A helical minibinder against an SMP-30/gluconolactonase/LRE-like protein

The starting design was a 63-residue minibinder directed at an SMP-30/Gluconolactonase/LRE-like region domain-containing protein from Armatimonadota. All structures and binding outcomes described here were predicted, and none was measured.

Target: MGFLFGPDIAPELPLVAKFKAEEAIQGVAVDRDFFYAIDNDAIGKYERNTGRKVGVFRSTPQVPLIHMDGGMAMGGKLYCSHSNFPETPMVSSVEIFDARTLQHIGSQSFGLDAGSLVWVDWHDDSWWVCFGHYNGKGGEPGKPNTMTSLVRYDRDWRKRGGYTFPTDVVARWDGMTASGGIWGPDNVLYVTSHHAPEFYIFRLPRSGSVLELQRIVKSPAEGQGLAIDPAHRRLFQIQRKERAVYEFDLAPLLRR

Starting binder: MNLEEYKKYHKSLPFAIEGQKEKRVLHREVEKLLKELEKTSKDKKLIKEAEDLEREIEDEVYQ

Computed backbone of the complex, before any changes:
């Protein structure tokens, strides 16, 4: 199967706002009242409607985090991907913060197993964790970026399944990986690459292990972390070059 | 600092985690240079070289 003229590419979502955020480097999480910009070793907390900075976490010798990426906010907590990128062998964890205080309160280790952890989400009573792989720098020999995987865990972090991305989509990532992801409404997954000015919408496959591409959507944001608010009305993406969080109206994608 | 000096500095920095802070500073400087070249230069080869360096550093420090 394939398209004679390539995949259907949707236009950019309406841009609602841009907020300056010093930590808008790797990822973003959002809850009802705040967004959280995520850098390798820092998290900035911002009022969602004004963009006013109200808090910051910074790594210390006591909490020596080195490379966070995508994350999500749920139940008064932040769950942030963490790895030793660009070192190999790849070592991964999910780091957990109190969303009110930005204090580090926990860690879920994944060790060396699946790859470099780039984002985490909660959906359908399951943890969904994306492990990246790279063709070049930061990658392990013999493990190309087509090995990028999405792994499902139960509530107790027991592995329950796993998926990979279609190779024709991975080919658009120029040797990099699926650097951002979040489940949206209608049981579809929104995924970004490292730097492409687009994001991808997938469904779980009816059979097999390859995610099914539904849509490619243009974006003025260039990959990296993204988030969808609890009301499913807004999509947030970082724009690293601008040190900014962009907010988009999600409604055009919800008509379907 | 010009592009050749940035290239030399980049090559002098370690790949691993211990070089990350310096590489992030360098990446920001190369981004500034690239923006400036895109506004002021007609040398497309020079712009492409700056783009390539920017991307190389970005891929080393960010996922």
């Amino acid at each position: 199967m394939g398209f004679l003229f390539g995949p259907d590419i949707a236009p950019e979502l309406p841009l609602v706002a841009k907020f300056k955020a010093e930590e808008a480097i790797q990822g973003v999480a959002v809850d009802r009242d705040f967004f959280y910009a995520i850098d390798n070793d820092a998290i900035g907390k911002y009022e969602r409607n004004t963009g006013r900075k109200v808090g910051v976490f910074r790594s210390t010798p006591q909490v020596p985090l080195i490379h966070m990426d995508g994350g999500m906010a749920m139940g008064g907590k932040l769950y942030c991907s963490h790895s030793n990128f660009p070192e190999t062998p790849m070592v991964s964890s999910v780091e957990i913060f109190d969303a009110r205080t930005l204090q580090h309160i926990g860690s879920q280790s994944f060790g060396l197993d699946a790859g470099s952890l780039v984002w985490v989400d909660w959906h359908d009573d399951s943890w969904w964790v994306c492990f990246g792989h790279y063709n070049g720098k930061g990658g392990e020999p013999g493990k190309p970026n087509t090995m990028t995987s999405l792994v499902r865990y139960d509530r107790d972090w027991r592995k329950r399944g796993g998926y990979t991305f279609p190779t024709d989509v991975v080919a658009r990532w120029d040797g990099m990986t699926a650097s951002g992801g979040i489940w949206g409404p209608d049981n579809v997954l929104y995924v970004t690459s490292h730097h492409a000015p687009e994001f991808y919408i997938f469904r779980l496959p009816r059979s097999g292990s390859v995610l099914e591409l539904q849509r490619i959507v243009k974006s003025p944001a260039e990959g990296q972390g993204l988030a969808i608010d609890p009301a499913h009305r807004r999509l947030f993406q970082i724009q690293r070059k601008e040190r900014a969080v962009y907010e988009f109206d999600l409604a055009p994608l919800l008509r379907r | 600092m010009n592009l050749e000096e940035y290239k030399k500095y980049h090559k002098s920095l370690p790949f691993a985690i211990e070089g990350q802070k310096e590489k992030r500073v360098l990446h920001r400087e190369v981004e500034k240079l690239l923006k400036e070249l895109e506004k002021t230069s007609k040398d497309k080869k020079l712009i492409k070289e700056a783009e390539d360096l920017e991307r190389e550093i970005e891929d080393e420090v960010y996922q």

The binder presented its second and third helices to a site built largely from loops and strands. Binder Phe15, Ala16, Ile17 and Gln20 lay along the target loop carrying Pro86 and Glu87. Binder Arg24, Arg55 and Glu58 formed salt bridges with target Asp39, Asp174 and Arg240, respectively, while binder Glu56 and Glu60 both paired with target Lys137. At the binder's C-terminus, Tyr62 rested against target Ile25, Gln26 and Arg240, and Gln63 hydrogen-bonded to target Ser83, Ser116 and Tyr134. The starting design served as the first lead.

1. Incorporating E18Y and Y62Q was predicted to reduce affinity sharply. Binder Glu18, in helix 2, had made no consistent contact, whereas the Tyr62 ring had packed against target Ile25, Gln26 and Arg240. The mutant could not be placed with confidence. Loss of the ring seemed the likelier cause, although the substitutions were not separated.

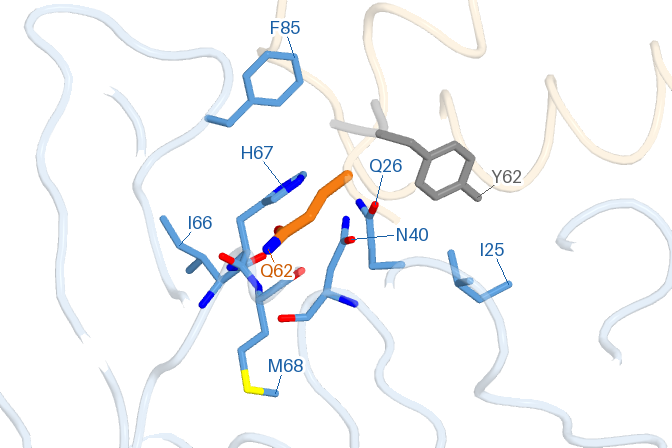
Y62Q, overlaid on the earlier design's pose near target Ile25, Gln26 and Asn40, with the old side chain gray, the new one orange and target residues blue. These views use one predicted model apiece and draw its polar contacts as dashes; only those that persist from model to model count as bonds in the text.

2. The E31Q/D59A mutant was set against the current lead, and its predicted binding was about the same. Binder position 31, in helix 2, only grazed target Lys241 as either residue. In helix 3, Ala59 touched target Met176 as aspartate had, suggesting that this contact needed no charge.

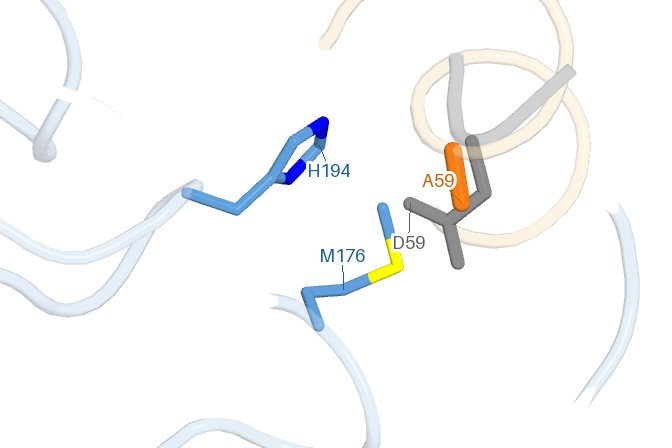
D59A beside target Met176 and His194.

3. Engineered into the current lead, E31Q and Y62V greatly loosened predicted binding. No reliable pose emerged. Since E31Q had been tolerated in mutant 2, suspicion fell on binder Val62, which was hydrophobic but probably too short to replace the ring against target Ile25, Gln26 and Arg240.

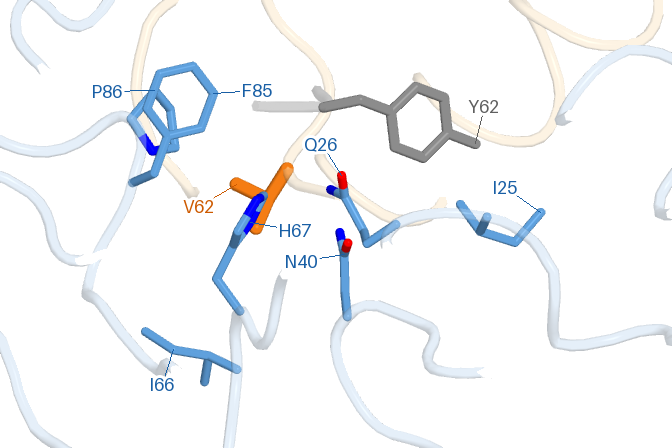
Y62V, overlaid on the earlier design's pose near target Ile25, Gln26 and Asn40.

4. Here Q20F and E58Y were examined, and modelled binding was severely diminished. Binder Gln20 had leaned on target Pro86, and binder Glu58 had paired with target Arg240. With no dependable pose for the mutant, neither added bulk nor lost charge could be singled out.

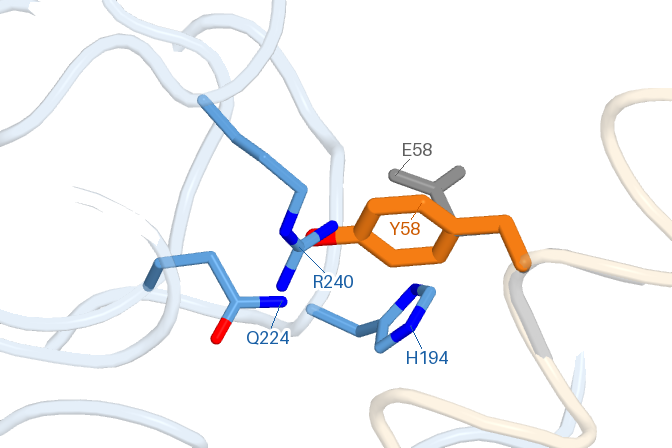
E58Y, overlaid on the earlier design's pose near target His194, Gln224 and Arg240.

5. Incorporating E58N was not expected to alter affinity appreciably. Binder Asn58 traded the salt bridge for hydrogen bonds to target His194 and Arg240, and binder Lys35 gained a salt bridge with target Glu242. A neutral polar group therefore appeared sufficient at position 58.

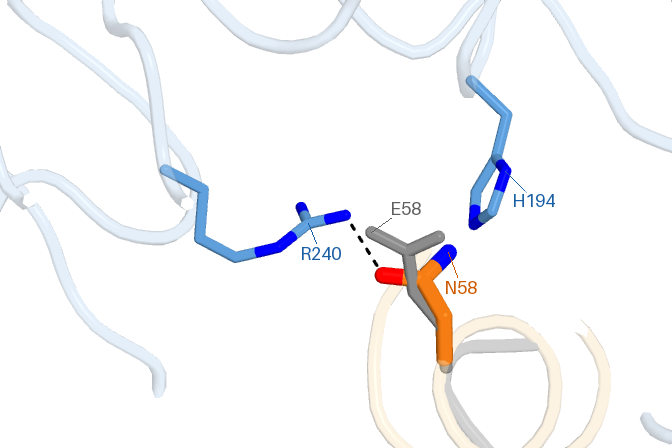
E58N beside target His194 and Arg240.

6. Set against the current lead, the K35H mutant was essentially indistinguishable in predicted binding. Binder Lys35, in helix 2, had only brushed target Lys241 and Glu242, and histidine made no lasting contact, so there was apparently little to lose.

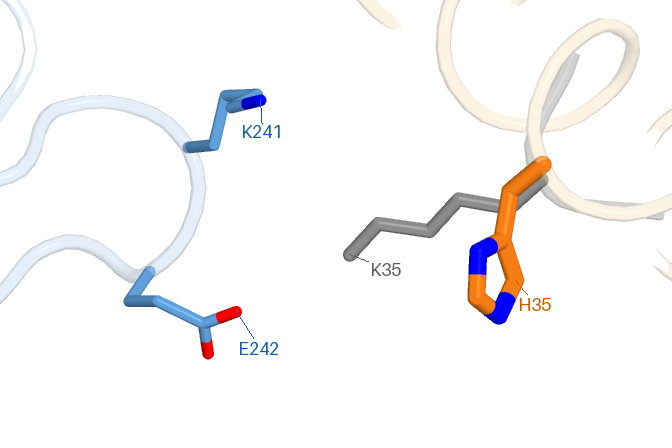
K35H near target Lys241 and Glu242.

7. Engineered into the current lead, E54Y and D59E tightened predicted binding. In helix 3, binder Glu54 had lacked a regular partner, but Tyr54 packed against target Lys241, plausibly because an aromatic ring suits the hydrocarbon stretch of a lysine. Binder Glu59 kept the contact with target Met176. Elsewhere, binder Phe15, Arg24 and Glu31 gained packing against target Gly138, Asn40 and Lys241, respectively, while binder Ile17 left target Ile66 and Asn84, and binder Arg55 lost its hydrogen bond to target His195. Neither substitution could be credited alone, and both were carried forward in the new lead.

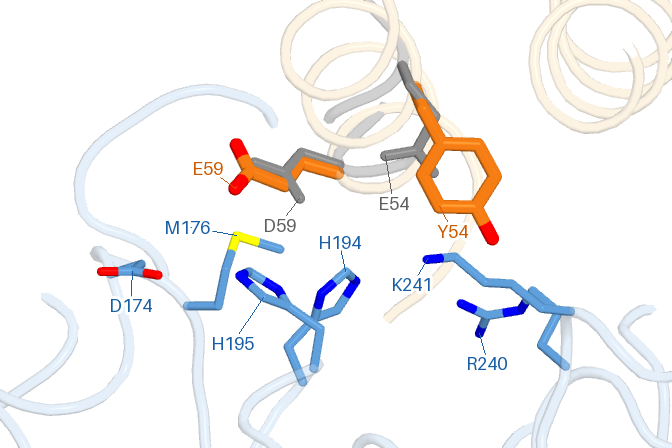
D59E and E54Y among target Asp174, Met176, His195 and Lys241.

8. Here Q20V and E56Y were examined, and computed binding fell steeply. The substitutions shortened the binder side chain against target Pro86 and removed one of the two carboxylates paired with target Lys137. Either could have mattered, and the mutant's position was too uncertain to tell.

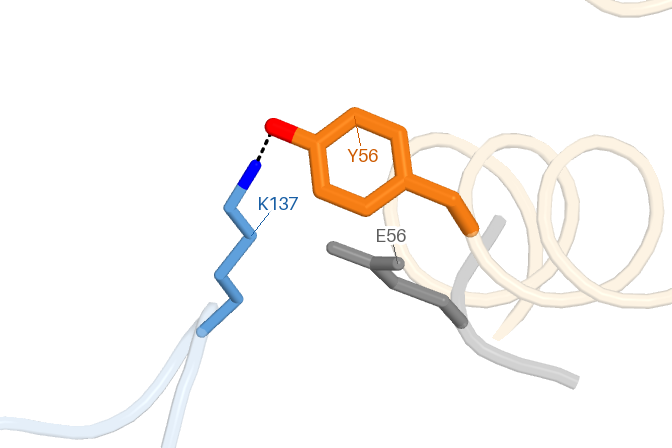
E56Y near target Lys137.

9. Incorporating R55F was predicted to reduce affinity. In the current lead, binder Arg55 packed against target His195 and formed a salt bridge with target Glu222, despite the like charge of target Lys241 nearby. Phenylalanine kept only the packing, and binder Arg24 lost touch with target Asn40. The salt bridge seemed to be worth more than relief from the repulsion.

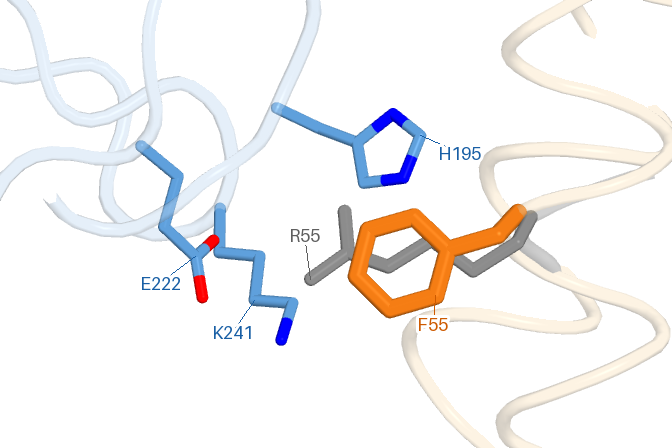
R55F beside target His195, Glu222 and Lys241.

10. The F15W mutant was compared with the current lead, and its modelled binding was much the same. In the binder loop before helix 2, tryptophan covered target Pro86 and Lys137 as phenylalanine had, but no longer met target Gly138. The larger ring offered no evident advantage.

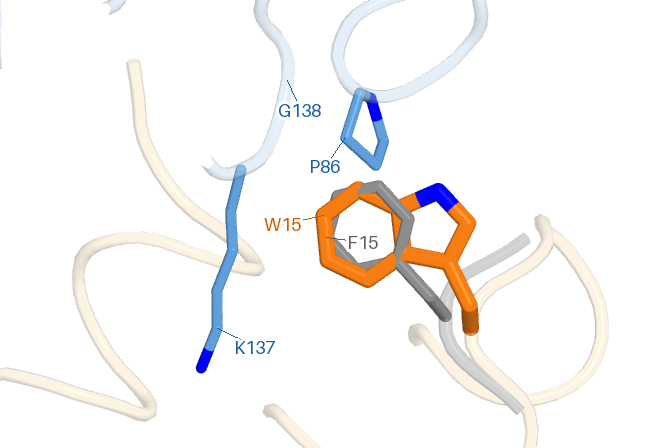
F15W beside target Pro86, Lys137 and Gly138.

11. Engineered into the current lead, R24K and E60D loosened predicted binding drastically. Binder Arg24 had bridged target Asp39 and Asp41 and packed on Asn40, while binder Glu60 had paired with target Lys137. Both charges were conserved, yet no confident complex resulted. Reach or hydrogen-bonding geometry probably mattered at one or both positions.

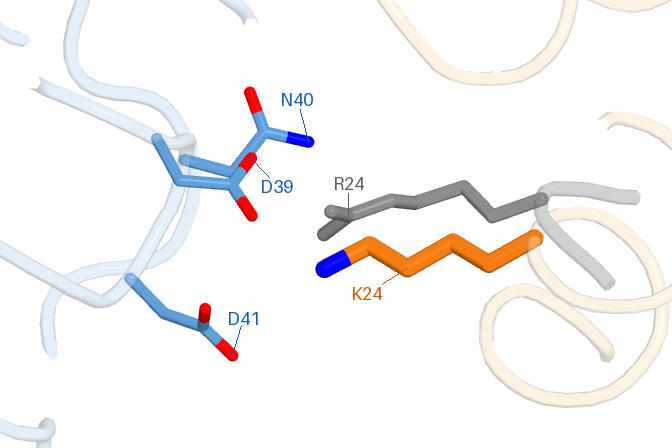
R24K near target Asp39, Asn40 and Asp41.

12. Here A16G was examined, and predicted binding was enhanced. Binder Ala16 had only skimmed target Glu87, glycine skimmed Pro86 and Glu87, and binder Phe15 lost its contact with target Gly138. These contacts did not explain the gain, though glycine may have eased the turn into helix 2. This mutant became the current lead.

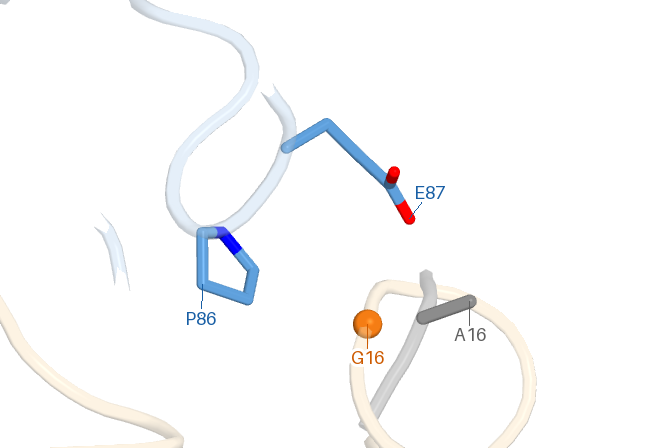
A16G near target Pro86 and Glu87.

13. Incorporating F15V and R55Y was expected to lower affinity. Binder Val15 no longer held against target Pro86 and Lys137. Binder Tyr55 stayed on target His195 and hydrogen-bonded to target Glu222 and Lys241, but could not form a salt bridge. Both losses may have contributed, in keeping with mutants 9 and 10.

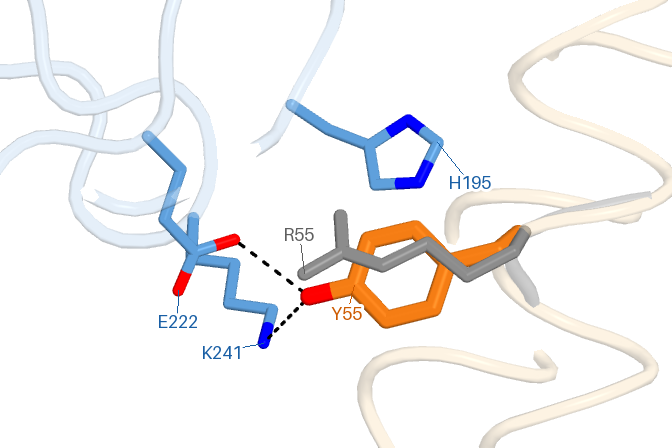
R55Y beside target His195, Glu222 and Lys241.

14. Set against the current lead, the E59H/V61H mutant was inferior in predicted binding. Binder His59 kept the contact with target Met176 and removed a negative charge near target Asp174. However, the backbone hydrogen bond from binder Val61 to target Asn40 disappeared, and His61 only grazed target Asn40, His67 and Phe85. Binder Glu56 also lost its salt bridge to target Lys137, and binder Glu58 its packing on target Arg240, suggesting that the end of helix 3 had been unsettled.

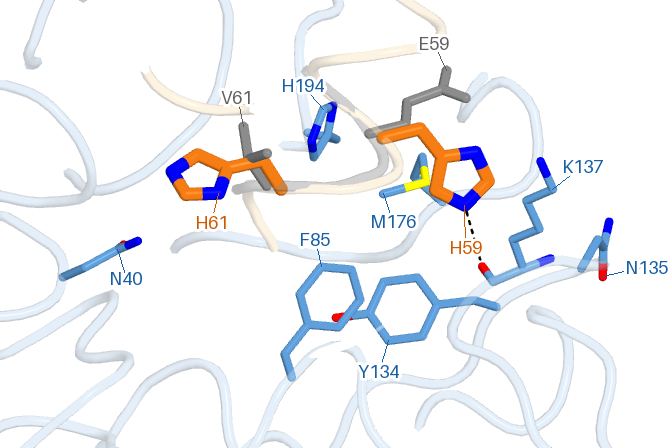
E59H and V61H among target Asn40, Phe85, Lys137 and Met176.

15. Engineered into the current lead, Q20H and E60W greatly weakened computed binding. The mutant had no trustworthy pose. Rings had replaced binder Gln20 against target Pro86 and binder Glu60 against target Lys137. Each position had now featured in several large declines, but never alone.

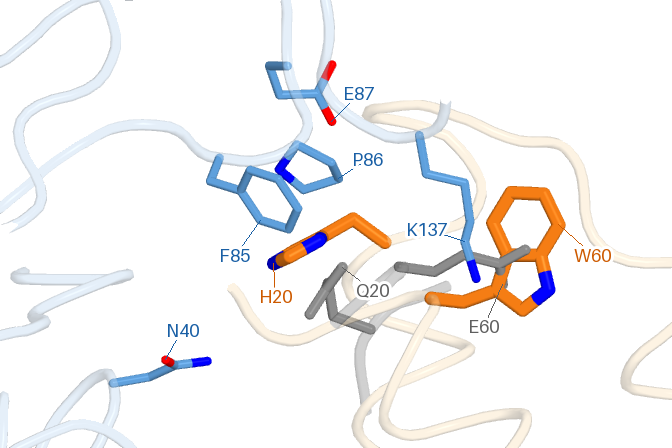
E60W and Q20H near target Phe85, Pro86, Glu87 and Lys137.

16. Here I17M and E31Y were examined, and predicted binding was essentially unaffected. Binder Met17 preserved the packing and backbone hydrogen bond to target Glu87 and also reached target Ile66. Binder Tyr31 stayed against target Lys241 but gave up glutamate's salt bridge with target Arg243. The backbone of target Lys241 exchanged a hydrogen bond from binder Lys35 for one from Arg28. Gains and losses may have cancelled.

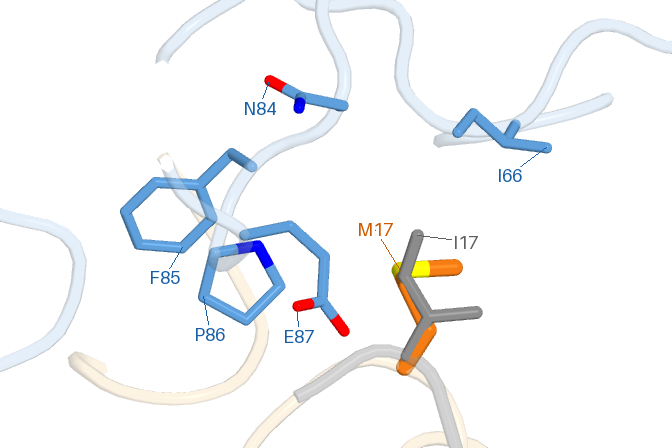
I17M beside target Ile66, Pro86 and Glu87.

17. Incorporating I17R and Q63L was predicted to cut affinity severely. Binder Arg17 retained isoleucine's contacts with target Glu87. Binder Leu63 packed against target Phe85, Tyr134, Met176 and His194, but lost the hydrogen bonds to target Ser83, Ser116, Tyr134 and Ser179. Stripping partners from this polar pocket was the more plausible cause, though Q63L was not isolated.

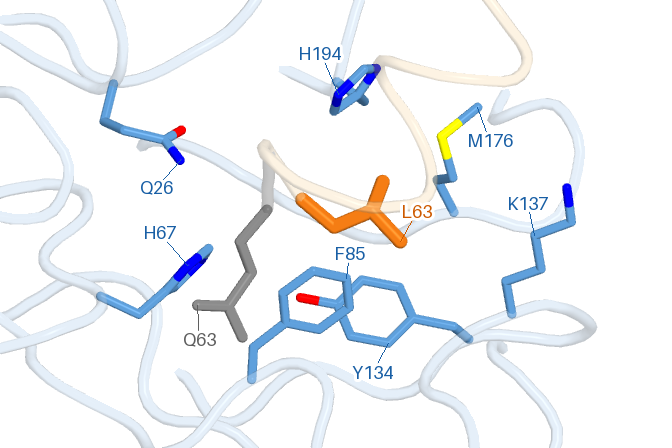
Q63L among target His67, Phe85, Tyr134, Met176 and His194.

18. The K35E/Y62N mutant was set against the current lead, and its predicted binding was far inferior. Binder Lys35 had by then acquired a salt bridge with target Glu242 and a hydrogen bond to the target Lys241 backbone, and glutamate kept neither. Binder Asn62 hydrogen-bonded to target Asn40 but lost the packing on target Ile25 and Gln26. The salt bridges from binder Arg24 to target Asp39 and binder Arg55 to target Glu222 also vanished. Charge reversal and loss of the ring could both have contributed.

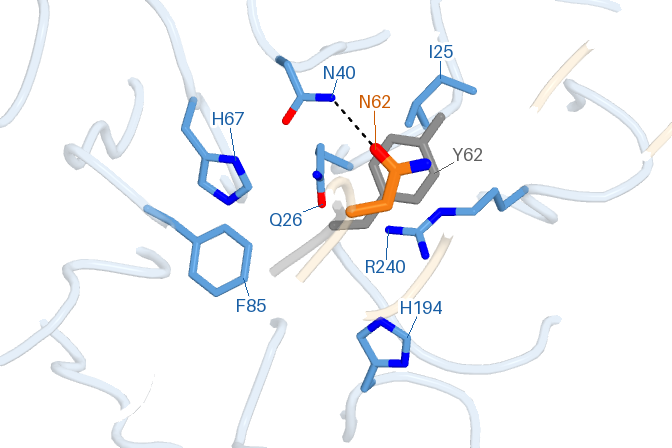
Y62N among target Ile25, Gln26, Asn40, His194 and Arg240.

The best design overall was mutant 12, carrying A16G, E54Y and D59E. It was predicted to bind far better than the starting design, with a confidently modelled interface.

Final binder: MNLEEYKKYHKSLPFGIEGQKEKRVLHREVEKLLKELEKTSKDKKLIKEAEDLYREIEEEVYQ

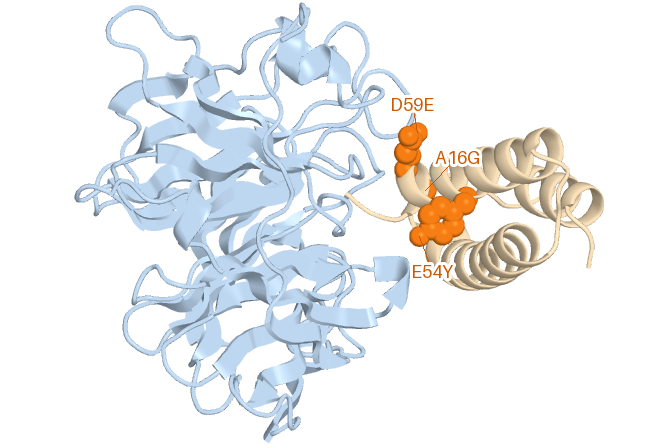
The whole final complex, with the target pale blue, the binder pale orange and side chains that differ from the start as orange spheres.

Against this target, the predictions favored a binder anchored at its C-terminus, with Tyr62 laying a ring against target Ile25, Gln26 and Arg240, and Gln63 supplying an amide to target Ser83, Ser116 and Tyr134. Around that anchor they favored long charged side chains: binder Arg24 for target Asp39, Arg55 for target Glu222, and Glu56 and Glu60 for target Lys137. They also favored an aromatic residue at binder position 15, glycine at 16, retention of Gln20 and Val61, and Tyr54 together with Glu59. Binder positions 17, 31 and 58 tolerated some variation.

The predictions argued against smaller residues at 62, leucine at 63, aromatics at 55, charge reversal at 35, and replacing the partners of target Asp39 and Lys137, even with residues of the same charge. Apart from position 55, these cautions rested on paired substitutions, so individual blame remained an inference.